Mutating a minibinder against an NADH:ubiquinone oxidoreductase intermediate-associated protein 30 domain

The target was the NADH:ubiquinone oxidoreductase intermediate-associated protein 30 domain-containing protein of Nonlabens ponticola.

Target sequence: MILPLDFRNYKITPIEILFEENQREFEWTAITDKIAGGLSKADLIQHEEYLEMSGHIKKSGILRWAALRSKRKIQDLSNYNFIEIRLRTDGQPFEFQMEYKEGWQDEKLSVTIDLVKDHWTTWHVDMDDLKLFNMQEGYMTRRPKDEFKETILRYNFLHLRDESSDFKLDIEYIKFH

Starting binder sequence: MADFNLEKYSTEELQRMAANTGEDAPEYGGYSIEDVMDFFGAKNEEELKKFRKRIKEVLKRRR

Here is the predicted structure of the unmutated complex.
């Protein structure tokens, strides 16, 4: 069957990443600097409507981070303009990141999320406002190329602190429009 | 792996990193071998073994 010509202008369906217990299709891991010789700890708790990551950053030399990281699943996000994330934090900032290279140490498309403590917030960011980040340099001045979004491999929420501290992050969803 | 500057890590961090990437750490600090290889960017166990040797060389120089 030949599709009608008017289908060529059809709006792209939003991509939804849901964290509620019965609709979570992505595999998520709490990973800490412990994998690299650090001392930080993190745990995941699945709630009916959201996923919770909580733990403790314990600074050890230069290692002082924890992250909620998805398993590898390739997506083409090049046709989306906006990111919407529904989350609640303890008031400490997190980096939301999209990985387009395979290595943890590689640069990632990133934005800082800094919310009012203990409030469910719907955070919005323009896809074109994402910047390049790695843990060694922080945010870079080099601009991302549009083709990086064609092969997004993983999503990541990074908690990086200069001092030891407890932390908590609750996530309901990530949506791309 | 090319971007891991091992000299910036403390001796204690390197000791734990070597244990986590070595055959002497069967649970790899609580992570699977696949997760460890993925984190360090090792394509196979041989690359991870070579990385461990680099760590041990740095530790030897610090003694």
């Amino acid at each position: 069957m030949i599709l009608p010509l008017d289908f060529r202008n059809y709006k792209i369906t939003p991509i939804e990443i849901l964290f509620e217990e019965n609709q979570r299709e992505f595999e998520w891991t709490a990973i800490t600097d412990k994998i690299a010789g650090g001392l930080s700890k993190a745990d995941l708790i699945q709630h009916e409507e959201y996923l919770e990551m909580s733990g403790h950053i314990k600074k050890s030399g230069i290692l002082r981070w924890a992250a909620l990281r998805s398993k590898r699943k390739i997506q083409d996000l090049s046709n989306y303009n906006f990111i919407e994330i529904r989350l609640r934090t303890d008031g400490q900032p997190f980096e939301f990141q999209m990985e387009y290279k395979e290595g943890w140490q590689d640069e990632k498309l990133s934005v800082t999320i800094d919310l009012v403590k203990d409030h469910w917030t719907t955070w919005h960011v323009d896809m074109d406002d994402l910047k390049l980040f790695n843990m060694q340099e922080g945010y870079m001045t080099r601009r991302p190329k549009d083709e990086f979004k064609e092969t997004i491999l993983r999503y990541n929420f990074l908690h990086l602190r200069d001092e030891s501290s407890d932390f908590k992050l609750d996530i309901e969803y990530i949506k791309f429009h | 792996m090319a971007d891991f500057n091992l000299e910036k890590y403390s001796t204690e961090e390197l000791q734990r990193m070597a244990a986590n990437t070595g055959e002497d750490a069967p649970e790899y600090g609580g992570y699977s071998i696949e997760d460890v290889m993925d984190f360090f960017g090792a394509k196979n166990e041989e690359e991870l073994k070579k990385f461990r040797k680099r760590i041990k060389e740095v530790l030897k120089r610090r003694r």

All structures and binding outcomes described here were predicted by computation, not measured.

Round 1 introduced Y9R, Y31W and F39W into the starting binder, and the modelled interaction became much weaker. Arg9 kept the tyrosine's contact with target Ile62 but lost Leu63. Trp31 hydrogen-bonded to the target backbone at Ala30 instead of Thr32, while Trp39 reached nothing new, so the larger rings may have added bulk without improving the fit. The starting sequence remained the working design.

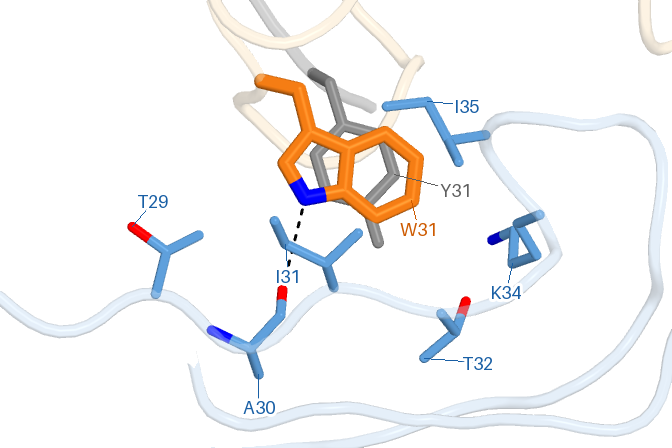
Y31W, with the old side chain gray, the new one orange, and target residues including Ala30, Thr32 and Ile35 blue. The close-ups each come from a single predicted structure, whose polar contacts are dashed; only those that persist from model to model count as bonds in the text.

In round 2, F4R and E13F brought a large predicted loss. Binder Glu13 had hydrogen-bonded to the target backbone at Gly61, Ile62 and Leu63. Phenylalanine found hydrophobic partners, including target Ala36 and Trp104, but these apparently could not replace the polar bonds. Arg4 only grazed target Gln105.

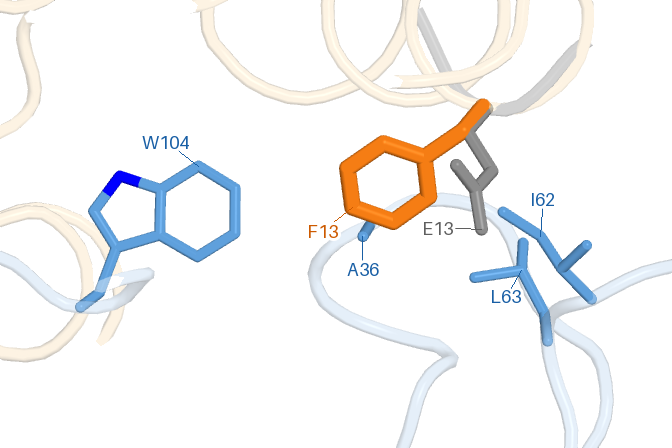
E13F near target Ala36, Ile62, Leu63 and Trp104, with the old binder overlaid on the new pose.

Round 3 combined F4M, E13F, N20A and D38N and was computed to be strongly unfavorable. Besides losing the Glu13 bonds, the binder gave up the hydrogen bond from Asn20 to the backbone of target Lys34. Neutralizing Asp38 also removed salt bridges to target Arg69 and Arg154. Stripping these polar anchors together probably explained the result.

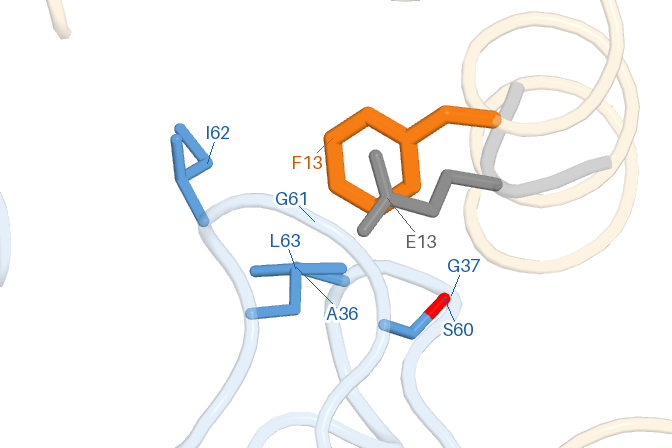
E13F beside target Ser60, Gly61, Ile62 and Leu63.

M17L and F39A, in round 4, weakened the modelled interaction sharply. The binder could no longer be placed reliably. Its Phe39 had rested against target Ile35, Ala36, Trp65 and Trp104, a hydrophobic patch that a methyl group could hardly cover. That seemed the likelier cause, although replacing Met17, next to target Ala36, may have contributed.

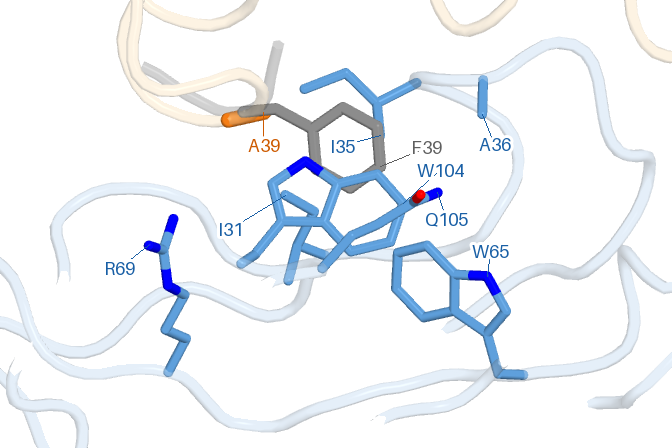
F39A among target Ile35, Ala36, Trp65 and Trp104.

Round 5 paired F4D with F40W and produced a predicted gain. Asp4 lost the contact with target Gln105, but Trp40 reached that residue while staying on Ala36, and binder Phe39 now touched it too. Binder Glu13 added a hydrogen bond to target Ser60. The broader indole ring plausibly helped, though neither mutation was tested alone. Both entered the working design.

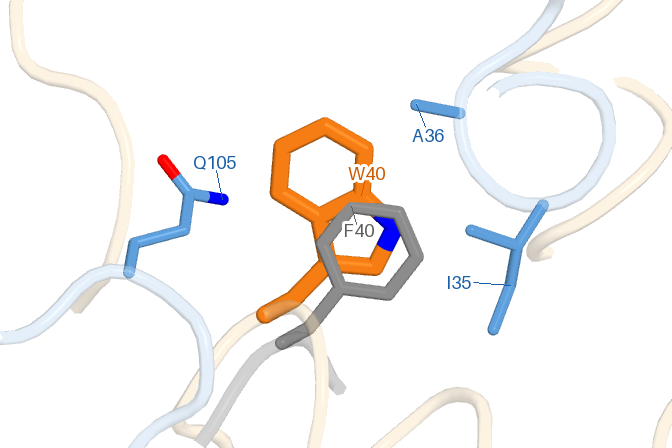
F40W with target Ile35, Ala36 and Gln105.

Round 6 tried E13A, G29R and Y31R, with a large predicted loss. No dependable binding pose emerged. Alanine could not reproduce the bonds from Glu13 to the target loop, and Arg31 removed a ring that had lain against target Ile31, Lys34 and Ile35. Positive charges near that lysine may also have been repelled.

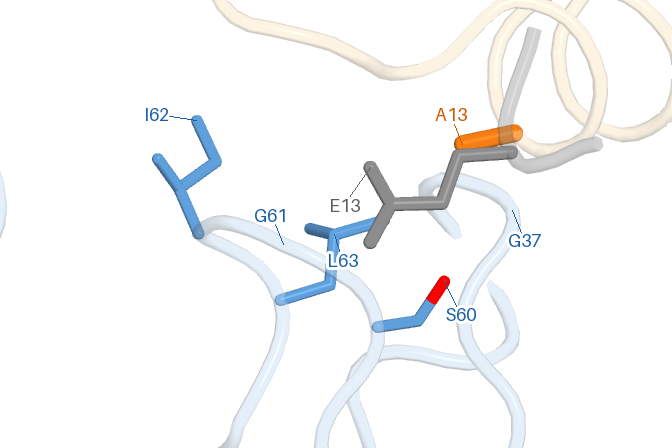
E13A beside target Ser60, Gly61, Ile62 and Leu63.

The round 7 mutations, Y31I, D38K and F39L, were computed to be highly unfavorable, leaving the binder's position uncertain. Asp38 had paired with target Arg69, so lysine probably turned attraction into repulsion. The other mutations removed both aromatic rings from around target Ile35.

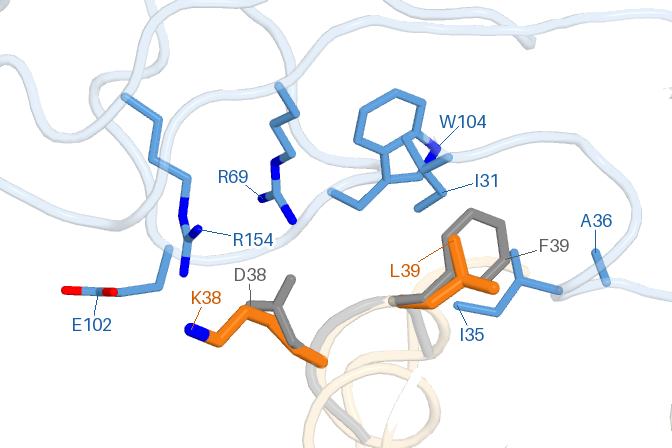
F39L and D38K overlaid on the earlier pose, near target Ile35, Arg69, Trp104 and Arg154.

With E13D, G29N and F39D in round 8, the modelled interaction grew far weaker, and the complex was too uncertain to interpret. Judging from the old contacts, Asp39 would have put a charge against the target's hydrophobic patch, while Asp13 may have been too short to make the glutamate's bonds.

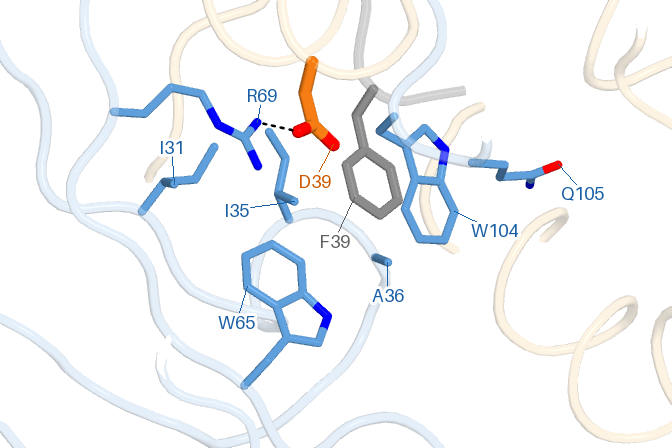
F39D among target Ile35, Ala36, Trp65 and Trp104.

Round 9 made R16M, D35Y, D38Y and F39E, and the predicted loss was large. Again the binder had no well-defined placement. Methionine lacked the groups with which Arg16 had bonded to the backbone of target Gly37, Tyr38 could not form a salt bridge, and Glu39 presumably suited a nonpolar surface poorly.

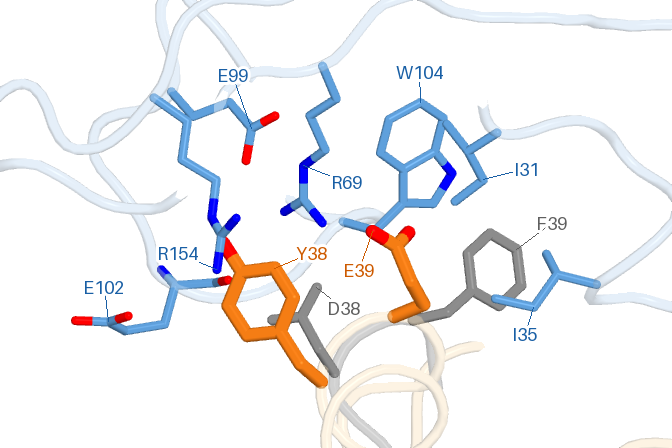
F39E and D38Y overlaid on the earlier pose, near target Ile35, Arg69, Trp104 and Arg154.

In round 10, D3N, E13N and D35I made the modelled interaction stronger. Asn13 gave up the glutamate's backbone bonds but formed one to target Gly37, while keeping the bond to Ser60 and the contact with Leu63. An amide can both donate and accept hydrogen bonds, which may have suited this site. Binder Asn3 and Ile35 made little or no target contact, so the contacts did not fully explain the gain. All three mutations were carried forward.

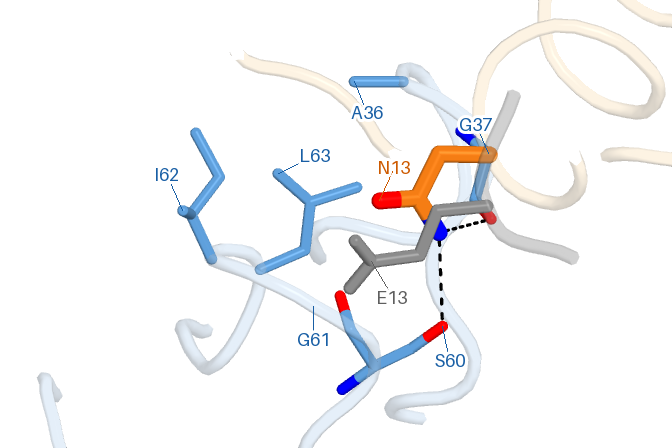
E13N with target Gly37, Ser60 and Leu63.

Round 11, with E12D and F39M, was computed to be unfavorable. Binder position 12 only brushed target Gly37, before and after. Met39 retained target Ile35, Trp65 and Trp104 but lost Ile31, suggesting that a flexible chain filled the patch less well than a flat ring.

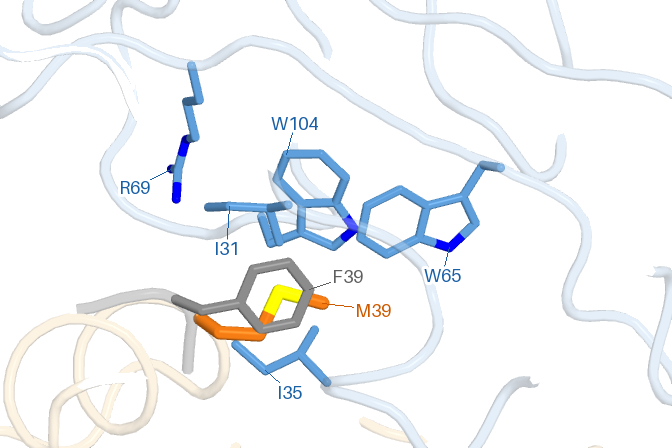
F39M among target Ile31, Ile35, Trp65 and Trp104.

D4F, N13Q, M17I and N20T gave a large predicted loss in round 12. The longer Gln13 bonded to target Ser60 but no longer to Gly37, and Thr20 lost the bond to the backbone of target Lys34. Ile17 stayed on target Ala36 and Phe4 regained Gln105, so the altered hydrogen bonds were the more evident suspects.

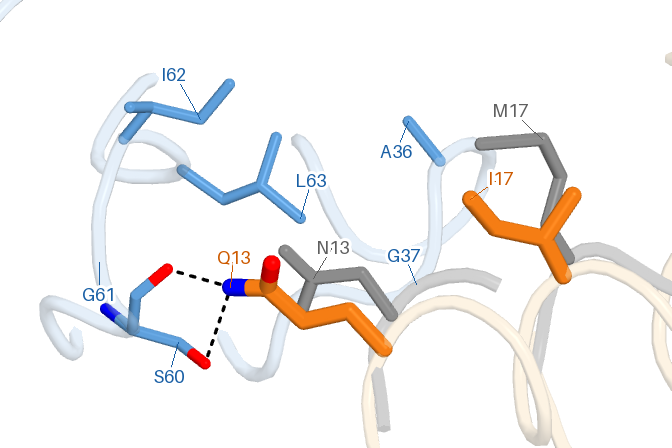
N13Q and M17I near target Ala36, Gly37, Ser60 and Leu63.

Round 13 tested K8R, M17F, I35E and F39Y, and the modelled interaction weakened. Arg8 moved to target Gln136, Phe17 reached target Ile62 and Leu63, and Tyr39 added target Ala36 and Gln105 while losing Ile31. However, binder Asn13 and Asn20 lost their bonds to the target backbone, and Asp38 its salt bridge to target Arg154. The new packing seemingly did not compensate.

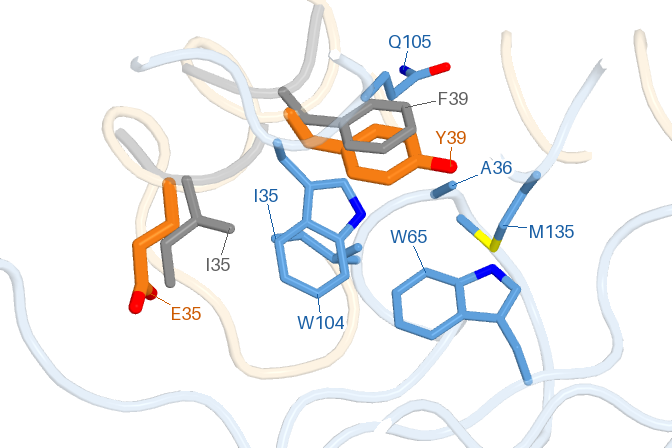
F39Y and I35E near target Ile35, Trp65, Trp104 and Gln105, with the old binder overlaid on the new pose.

In round 14, K8M, R16I and D38E were computed to be strongly unfavorable. Binder Arg16 had hydrogen-bonded to target Gly37 and Ser60 and lain against Leu39, whereas isoleucine merely touched Gly37. Met8 also lost a hydrogen bond to target Gln105. Since Glu38 preserved the salt bridge to target Arg154, removing the binder's arginine seemed the likeliest cause.

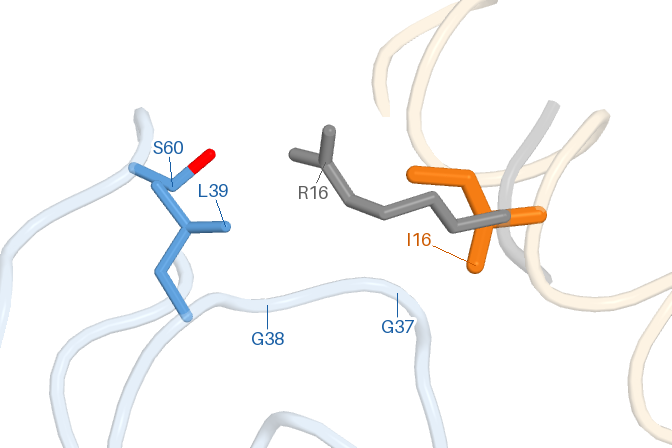
R16I beside target Gly37, Gly38, Leu39 and Ser60.

Round 15 brought D4S, N13R, R16K and F39Y, and a steep predicted loss followed. Lys16 bonded to target Ser60, but neither it nor Arg13 held the backbone of Gly37. Tyr39 lost target Ile31 and Trp104, and binder Tyr9 left target Ile62 and Leu63. Keeping a positive charge at position 16 was not enough in this combination.

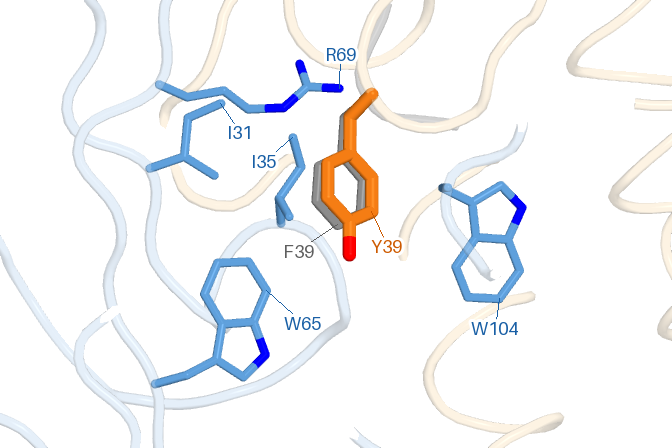
F39Y among target Ile31, Ile35, Trp65 and Trp104.

After K8Y, Y9V and N13G in round 16, the modelled interaction was much weaker. Neither Val9 nor Gly13 kept a consistent target contact, and Tyr8 only skimmed target Gln136. Together they abandoned target Ser60, Ile62 and Leu63, probably in part because valine and glycine lacked the reach.

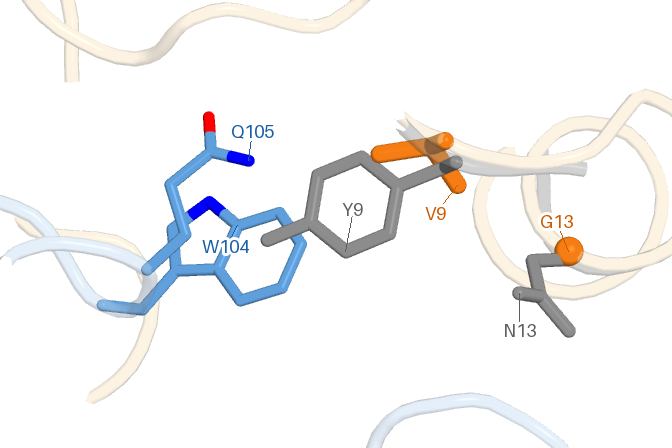
N13G and Y9V with target Trp104 and Gln105, the old binder overlaid on the new pose.

Round 17 combined N20D, Y31V and F39L, for a large predicted loss. Asp20 lost the bond to the backbone of target Lys34, Val31 lost the tyrosine's bonds to target Thr32, and Leu39 no longer met target Ile31 or Trp65. The smaller aliphatic side chains appeared to be poor substitutes for the rings.

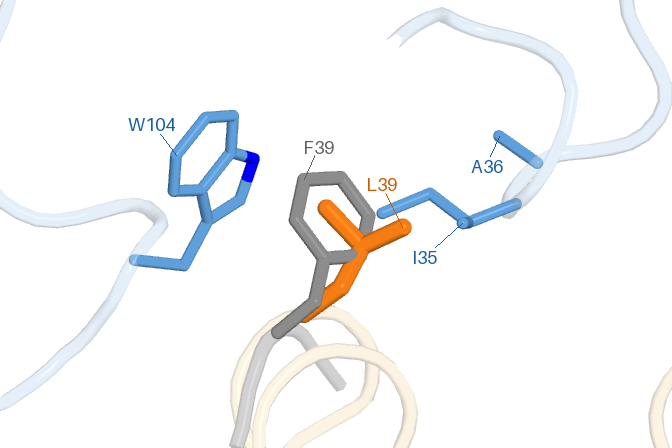
F39L near target Ile35, Ala36 and Trp104, with the old binder overlaid on the new pose.

Y31I and F39W, in round 18, were computed to be very unfavorable. Trp39 left target Ile31 but spread onto Ala36, Gln105 and Met135, while isoleucine at binder position 31 could not bond to target Thr32. Either the tyrosine mattered more than the added surface or the indole fitted poorly, and the paired mutations could not separate these explanations.

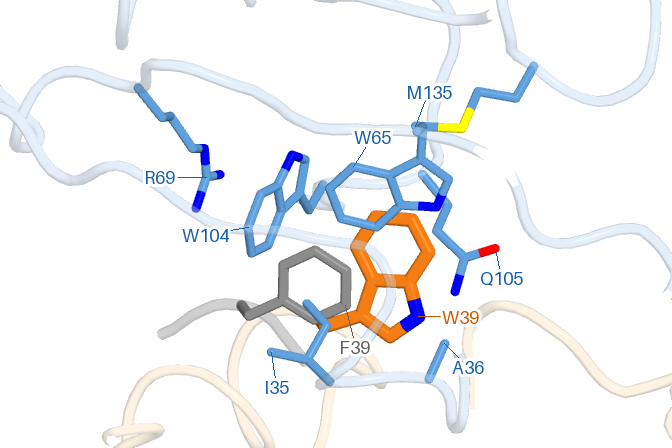
F39W among target Ile35, Trp65, Trp104, Gln105 and Met135.

Round 19 introduced D4F, N20S, G29T and K56L, and the modelled interaction became stronger. Phe4 restored packing against target Gln105. Ser20 bonded to the target backbone at Ile35 instead of Lys34, and the new threonine settled against that same isoleucine, while Leu56 made no lasting target contact. A closer fit around target Ile35 may have helped, though no mutation was isolated. All four were kept.

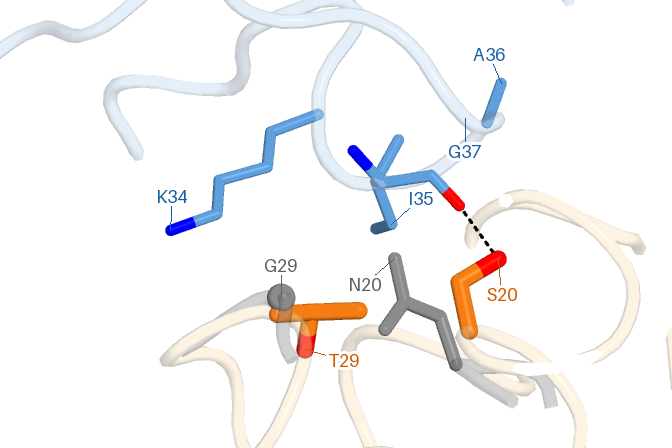
N20S and G29T beside target Lys34, Ile35, Ala36 and Gly37.

This design was the best overall, with a confidently modelled interface and a large predicted gain over the start. It carried D3N, E13N, N20S, G29T, D35I, F40W and K56L, position 4 having returned to phenylalanine.

Final binder sequence: MANFNLEKYSTENLQRMAASTGEDAPEYTGYSIEIVMDFWGAKNEEELKKFRKRILEVLKRRR

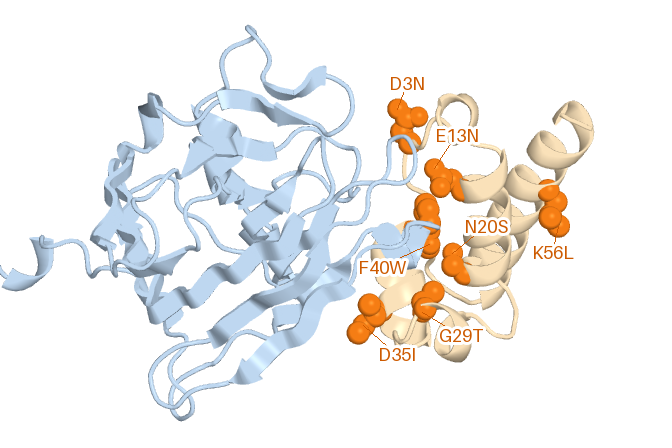
The final complex, with the target pale blue, the binder pale orange and side chains that differ from the start as orange spheres.

The predictions favored a binder with an aromatic center: Phe39 against target Ile31, Ile35, Trp65 and Trp104, and Tyr31 packing nearby while bonding to the backbone of target Thr32. Around it they favored nonpolar packing, with Tyr9 on target Ile62 and Leu63, Met17 and Trp40 on target Ala36, and binder Thr29 on target Ile35. The preferred polar anchors were Asn13 at target Ser60, Arg16 spanning target Gly37 and Ser60, a small hydrogen-bonding residue at position 20, and Asp38 facing target Arg154.

The predictions disfavored every variant that replaced binder Tyr9, Arg16, Tyr31, Asp38 or Phe39, even conservatively, although these changes always came with others. On that evidence, the things to avoid were a charge or a small side chain at position 39, a missing acid near the target's arginines, and extra hydrophobic contact obtained at the expense of hydrogen bonds to the target backbone.